# Editing a nanobody against an SCP2 domain-containing protein

The target was an SCP2 domain-containing protein from an Acidimicrobiia bacterium: MVRFLSPEWVAAATDALQSAGVTTDGGPPLVIQQVVEHPDGIRSTYRIRLDADGAEALGGFSGDATVVYRQSYEVASGIAGGELDAHVEFLMGRVVVSGDTKALVGHRAALERLSTALTGLREITDF

The starting nanobody, numbered sequentially along its chain: EVQLVESGGGLVQPGGSLRLSCAASGRDFDEYNFGWFRQAPGKGRELVASISSDGVTKYYPDSVEGRFTISRDNAKRMVYLQMNSLRAEDTAVYYCAAWLKLGSFVPQAYWGQGTQVTVSS

Predicted structure:
């Protein structure tokens, strides 16, 4: 078991993405930044980078992100644990996106595989 | 891009029924997921029904399960919410929404302007 958003969890995310063979399938690279805000004002940050050769999860914040997703720890842990629906949380304004969201549309297949691979982490994650 | 217009709201007695309609314009209606949301005065907006792009998967929260039914007609580009056994607690502005699902990501959502439903004796 690994703690949600820990360096070990980020490493496990990379392993899942690579085991699933997640790539852009020849499309342009993407960097998806996640920002998770804790009740005490501390932020957990990680980003997923993918290109034609593969994908990885990296701790920290990068200025080169294609899009930035922001949410509270409660919302992030609920989505990752399966208690909350990511789409509903976005529609309700509890997940906020900024950046070049049009770039995501061209990567539907890659984002579907990415999402499926990360859902599998639920089984090994302490929330 | 998608434009949404709701209709069918109104005043109804408890136990009554209403059917809400959402007319969608724009390209690629068949690729969108749709949902109905409501917002009562002083409360947050909440999901009351959703339907997947292929029409196979529908979701309802417990508060409306068994009373509300979402459907879509791709030929007419319409989304419907049949509301039966209405209660005072169902009084709200009802909004239609459309979105693309890219795995767990949503790049953009579109909203209508809302239609008022009032349940009162």
């Amino acid at each position: 078991m690994v703690r949600f958003l820990s360096p070990e969890w980020v490493a496990a995310a990379t392993d899942a993405l690579q085991s699933a063979g997640v790539t852009t399938d020849g499309g342009p690279p993407l960097v998806i930044q996640q920002v998770v805000e804790h009740p005490d004002g501390i932020r957990s940050t990680y980003r997923i980078r993918l290109d034609a050769d593969g994908a990885e999860a990296l701790g920290g914040f990068s200025g080169d992100a294609t899009v930035v997703y922001r949410q509270s720890y409660e919302v992030a842990s609920g989505i990752a644990g399966g208690e909350l629906d990511a789409h509903v949380e976005f529609l309700m304004g509890r997940v906020v996106v900024s950046g070049d969201t049009k770039a995501l549309v061209g990567h539907r297949a890659a984002l579907e595989r990415l999402s499926t691979a990360l859902t599998g982490l639920r089984e090994i994650t302490d929330f | 891009e998608v434009q949404l217009v709701e209709s069918g709201g109104g005043l109804v007695q408890p136990g009554g029924s209403l059917r809400l309609s959402c007319a969608a314009s724009g390209r690629d209606f068949d690729e969108y997921n749709f949902g109905w949301f409501r917002q009562a005065p002083g409360k947050g907006r909440e999901l009351v029904a959703s339907i997947s792009s292929d029409g196979v998967t529908k979701y309802y929260p417990d508060s409306v399960e068994g009373r509300f039914t979402i459907s879509r007609d791709n030929a007419k580009r319409m989304v419907y919410l049949q509301m039966n056994s209405l209660r005072a607690e169902d009084t709200a502005v009802y909004y239609c929404a459309a979105w693309l699902k890219l795995g767990s990501f949503v790049p953009q959502a579109y909203w209508g302007q809302g239609t008022q439903v009032t349940v009162s004796s």

All structures and effects of edits described here were predicted by computation, and none was measured.

## Candidate 1: Gln108Ile

Gln108Ile, in the binder's CDR3, ranked lower than the starting design, which remained the baseline. The glutamine had only grazed the target's Phe90, whereas isoleucine packed against the target's Leu104. However, the pose shifted. Binder Lys101 lost its hold on target His87 and Arg108, and binder Leu102 came away from target Leu104. The new contacts apparently did not make up for that rearrangement.

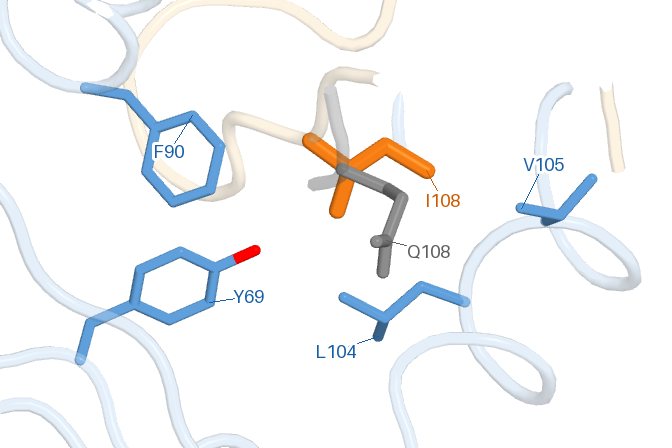
Gln108Ile near target Tyr69, Phe90, Leu104 and Val105, with the old binder laid onto the new pose, the old side chain in gray, the new one in orange and target residues in blue. Throughout, dashed lines are the polar contacts of just the one model drawn; only those that persist from model to model count as bonds in the text.

## Candidate 2: Val106Ala

Val106Ala was predicted to weaken binding and was dropped. Like valine, alanine made a backbone hydrogen bond to the target's Tyr69 and packed on its His87 and Phe90. Nearby, the loop's hydrogen bonds to His87 were redistributed, and binder Leu102 lost target Leu111. A lone methyl group probably filled the space against those aromatic rings less well.

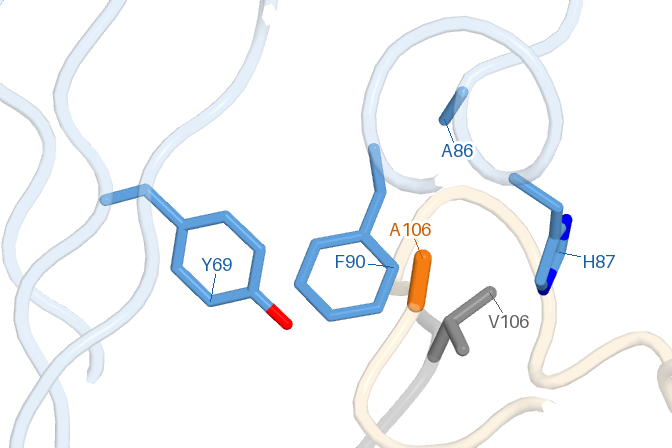
Val106Ala with target Tyr69, Ala86, His87 and Phe90.

## Candidate 3: Leu100Arg

The calculation disfavored Leu100Arg, so the baseline stood. This CDR3 leucine had lightly brushed the target's Arg108, and the edit put a second positive charge close to that residue. The pose moved, again costing binder Lys101 its contacts with target His87 and Arg108. Charge repulsion is the natural reading.

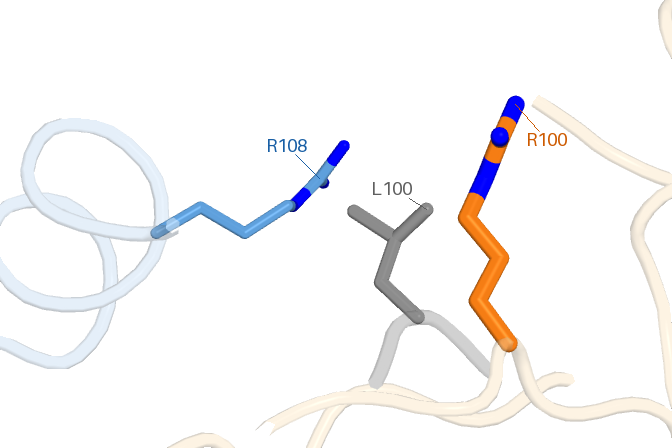
Leu100Arg beside target Arg108.

## Candidate 4: Gly103Leu

Gly103Leu ranked far lower and was discarded. The glycine, in the middle of CDR3, had hydrogen-bonded through its backbone to the target's His87. With leucine there, the model could not place the binder reliably. Glycine fits tight spaces and adopts backbone angles that other residues resist, and either property may have mattered.

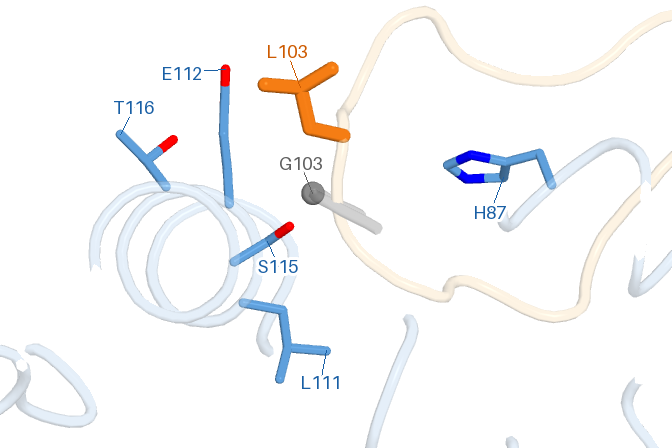
Gly103Leu with target His87, Leu111, Glu112, Ser115 and Thr116.

## Candidate 5: Lys101Arg

With Lys101Arg, the binder was less likely to bind, by the model, and lysine stayed. It had packed on the target's His87 and made a backbone hydrogen bond to the target's Arg108, while arginine found no stable partner. Binder Leu102 and Ser104 also lost contacts. The charge was unchanged, so the larger guanidinium group may have been awkward for this version of the loop.

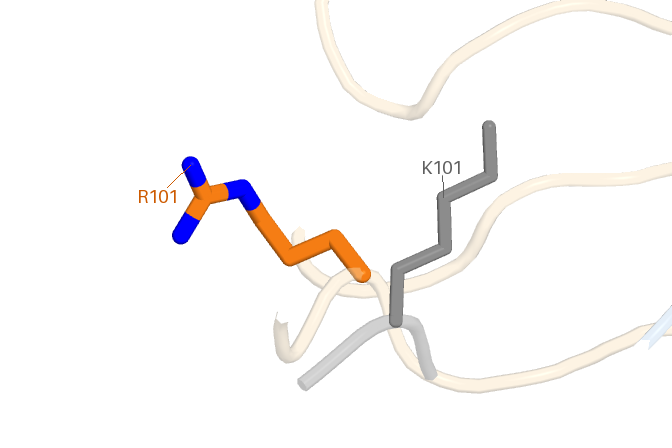
Lys101Arg, with the old binder laid onto the new pose and no target residue near enough to be drawn.

## Candidate 6: Trp99Ser

Trp99Ser was strongly disfavored and went no further. Near the start of CDR3, the tryptophan had packed on the target's Leu91, as did the binder's framework residues Phe37 and Trp111. Serine instead touched and hydrogen-bonded to target His87, and the pose shifted, with binder Lys101 and Gly103 losing their backbone hydrogen bonds. A small polar group seemed a poor substitute for an indole covering a hydrophobic patch.

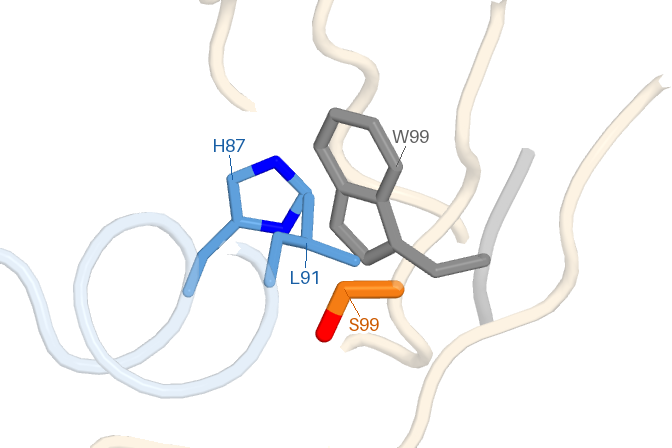
Trp99Ser with target His87 and Leu91.

## Candidate 7: Pro107Gly

Pro107Gly ranked higher and became the new baseline. Proline had packed on the target's Thr101 and Val105, with a backbone hydrogen bond to Thr101, whereas glycine only skimmed that surface. The gains appeared elsewhere: binder Val106 now packed on target Tyr69, and the backbones of binder Leu102 and Phe105 bonded to target His87 in place of Gly103. Removing the ring probably let the neighboring residues settle more comfortably.

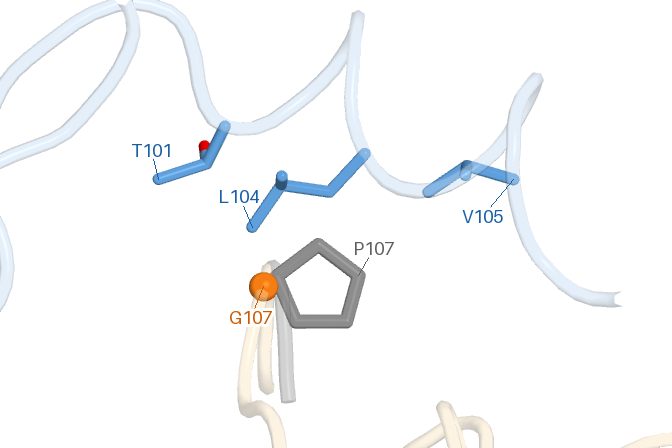
Pro107Gly with target Thr101, Leu104 and Val105.

## Candidate 8: Lys101Arg

Retested with Gly107 in place, Lys101Arg ranked about level with the baseline and was not kept. Lysine had simply packed on the target's His87. Arginine did the same, adding a hydrogen bond to it and a salt bridge to the target's Asp85. Such polar contacts may barely repay the cost of displacing water. Unlike in the starting loop, arginine was accommodated, but it brought no predicted advantage.

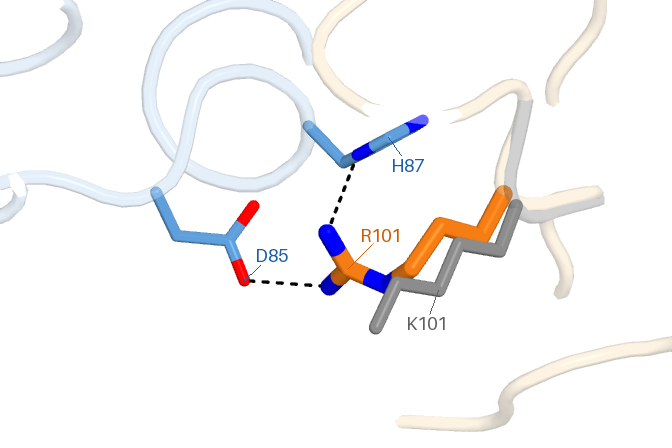
Lys101Arg with target Asp85 and His87.

## Candidate 9: Phe105Lys

Phe105Lys was predicted to weaken binding severely, and the baseline was unchanged. The phenylalanine had sat among the target's Ile32, Tyr69, Leu111 and Leu114, in a hydrophobic pocket between strands and a helix. The lysine variant had no dependable docked arrangement. The edit likely removed a central anchor while offering a charge to a site poorly suited to burying one.

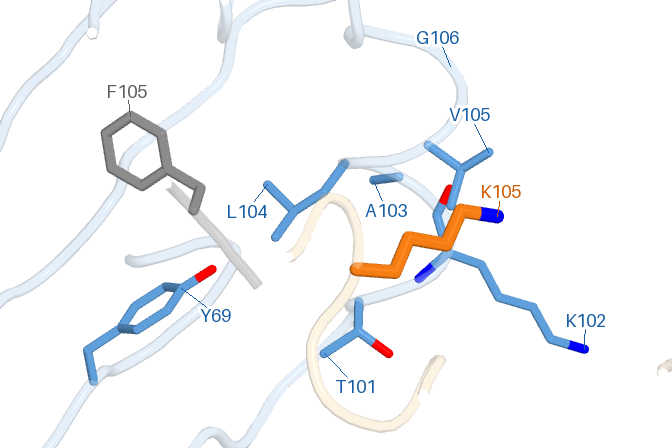
Phe105Lys laid onto the earlier design's pose, with target Tyr69 and the target stretch from Thr101 to Gly106.

## Candidate 10: Gln108Ile

On the Gly107 background, Gln108Ile was favored by the calculation and was carried forward. Glutamine had rested on the target's Lys102, while isoleucine packed on the target's Thr101 and Val105, at the cost of a little contact from binder Leu102 and Val106. Those were the residues that binder Pro107 had once covered. Replacing the proline had plausibly freed a spot for a branched hydrophobic side chain, which would explain why the same edit ranked lower at first.

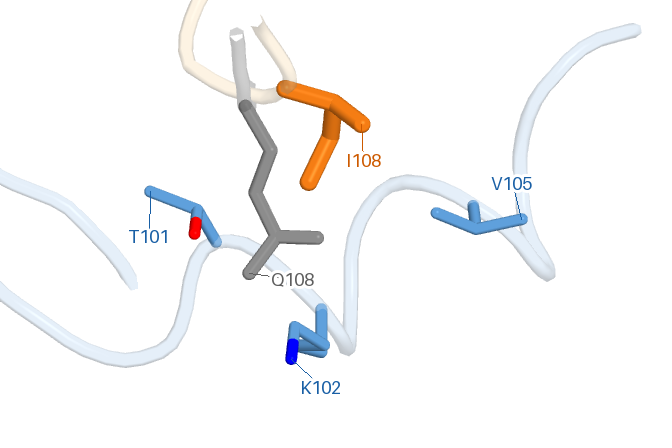
Gln108Ile with target Thr101, Lys102 and Val105.

## Candidate 11: Ala109Phe

Ala109Phe fell far below the baseline in the ranking and was set aside. Both side chains packed on the target's Phe90 and Leu91, so the ring reached no new partner, and binder Ile108 lost target Thr101. Crowding at this end of CDR3 is possible, although that modest change in contacts hardly explains so large a drop.

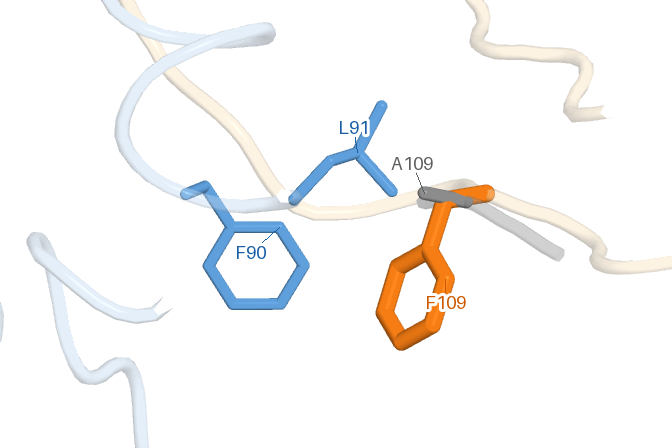
Ala109Phe with target Phe90 and Leu91.

## Candidate 12: Val106Pro

Val106Pro made the binder more likely to bind, by the model, and joined Gly107 and Ile108 in the baseline. Proline preserved valine's backbone hydrogen bond to the target's Tyr69 and its packing on target Tyr69, Ala86, His87 and Phe90. Binder Leu102 regained its backbone bond to His87, while binder Ser104 lost a hydrogen bond to target Ser115. With the same partners before and after, the benefit may have come from a stiffer loop that still offered more nonpolar bulk than alanine had.

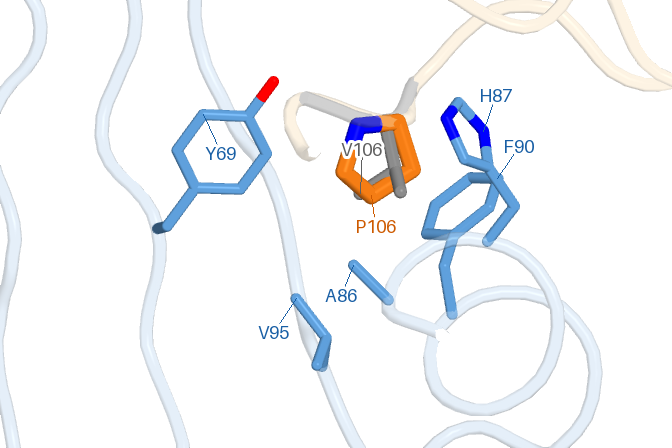
Val106Pro with target Tyr69, Ala86, His87, Phe90 and Val95.

## Candidate 13: Phe105Tyr

Phe105Tyr left predicted binding essentially unchanged, so phenylalanine was retained. Tyrosine packed on the same target residues, Ile32, Tyr69, Leu111 and Leu114, and kept the backbone hydrogen bond to Tyr69. Its hydroxyl picked up no partner. Taken with the lysine result, this suggested that the pocket suited an aromatic ring and merely tolerated the extra oxygen.

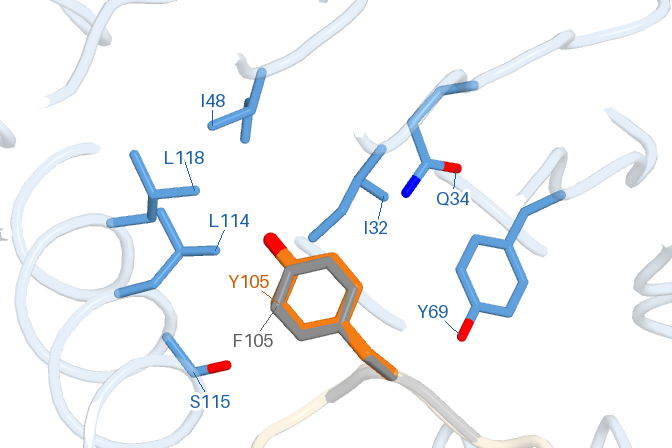
Phe105Tyr with target Ile32, Gln34, Ile48, Tyr69, Leu114, Ser115 and Leu118.

## Candidate 14: Gly103Leu

Tried in the edited loop, Gly103Leu was again heavily disfavored and was left out. Glycine had made backbone hydrogen bonds to the target's His87 and Glu112. Leucine kept only the former and packed on target His87 and Leu104, while binder Leu100 and Leu102 lost contacts. Both attempts were consistent with a bulky side chain here upsetting the surrounding loop.

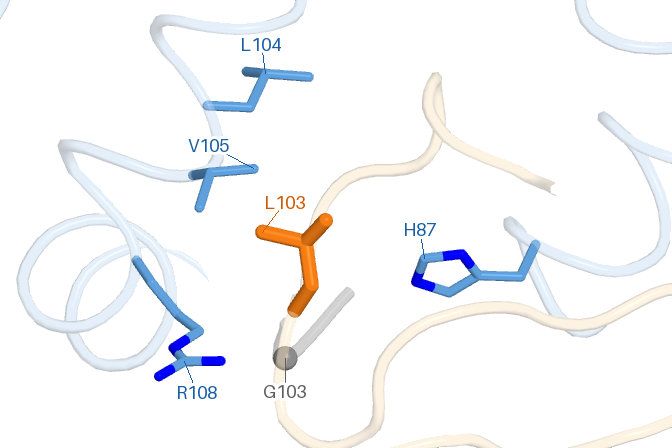
Gly103Leu with target His87, Leu104, Val105 and Arg108, the old binder laid onto the new pose.

## Candidate 15: Gly107Gln

Gly107Gln ranked much lower, and glycine stayed. Where glycine had made only glancing contact, glutamine packed on the target's Thr101 and Val105. Binder Ile108 lost both of those residues, and binder Leu100 lost Val105. Like the original proline, glutamine seemed to occupy a surface better left to its neighbors.

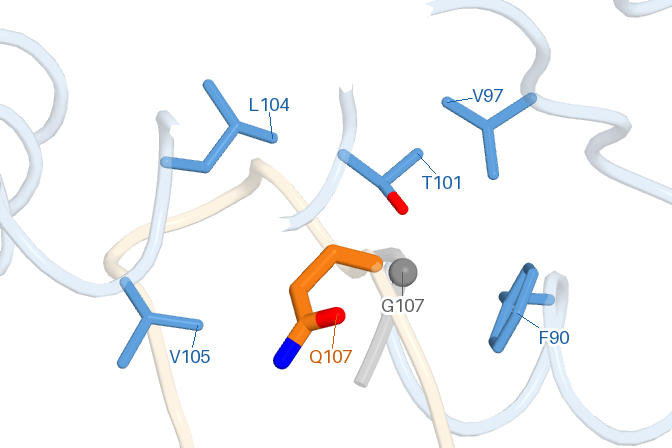
Gly107Gln with target Phe90, Val97, Thr101, Leu104 and Val105.

## The final design

The best design was candidate 12, carrying Val106Pro+Pro107Gly+Gln108Ile. It ranked far higher than the start, and its interface was predicted with confidence.

Its sequence was: EVQLVESGGGLVQPGGSLRLSCAASGRDFDEYNFGWFRQAPGKGRELVASISSDGVTKYYPDSVEGRFTISRDNAKRMVYLQMNSLRAEDTAVYYCAAWLKLGSFPGIAYWGQGTQVTVSS

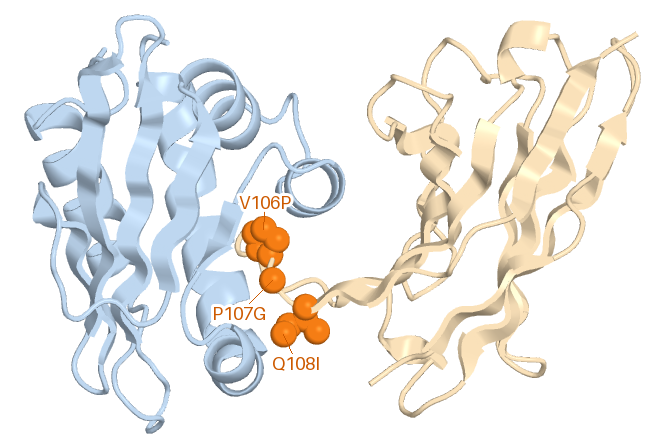
The whole final complex, with the target in pale blue, the binder in pale orange and the side chains that differ from the start as orange spheres.

## What this target wants from a binder

The predictions favored a largely hydrophobic interface carried by CDR3. Binder position 105 called for an aromatic ring, phenylalanine or tyrosine, in the pocket formed by target Ile32, Tyr69, Leu111 and Leu114. Binder Trp99 covered target Leu91, supported by framework Phe37 and Trp111. Further along the loop, the calculation preferred proline at 106 against target Tyr69, His87 and Phe90, glycine at 107, and isoleucine at 108 against target Thr101 and Val105. The isoleucine was favored only once Pro107 had been replaced.

Backbone hydrogen bonds from binder residues 101 to 106 tied the modelled loop to target Tyr69, His87, Arg108, Glu112 and Ser115. The final model also had salt bridges from binder Glu31 to target Arg108 and from binder Lys101 to target Glu112, though neither was tested in isolation.

The predictions argued against added bulk at binder positions 103, 107 and 109, small side chains at 99 and 106, and positive charge at 105 or at 100, beside target Arg108. Arginine at binder position 101 was neutral at best. Extra contacts at an edited residue were generally not favored when they cost its neighbors theirs.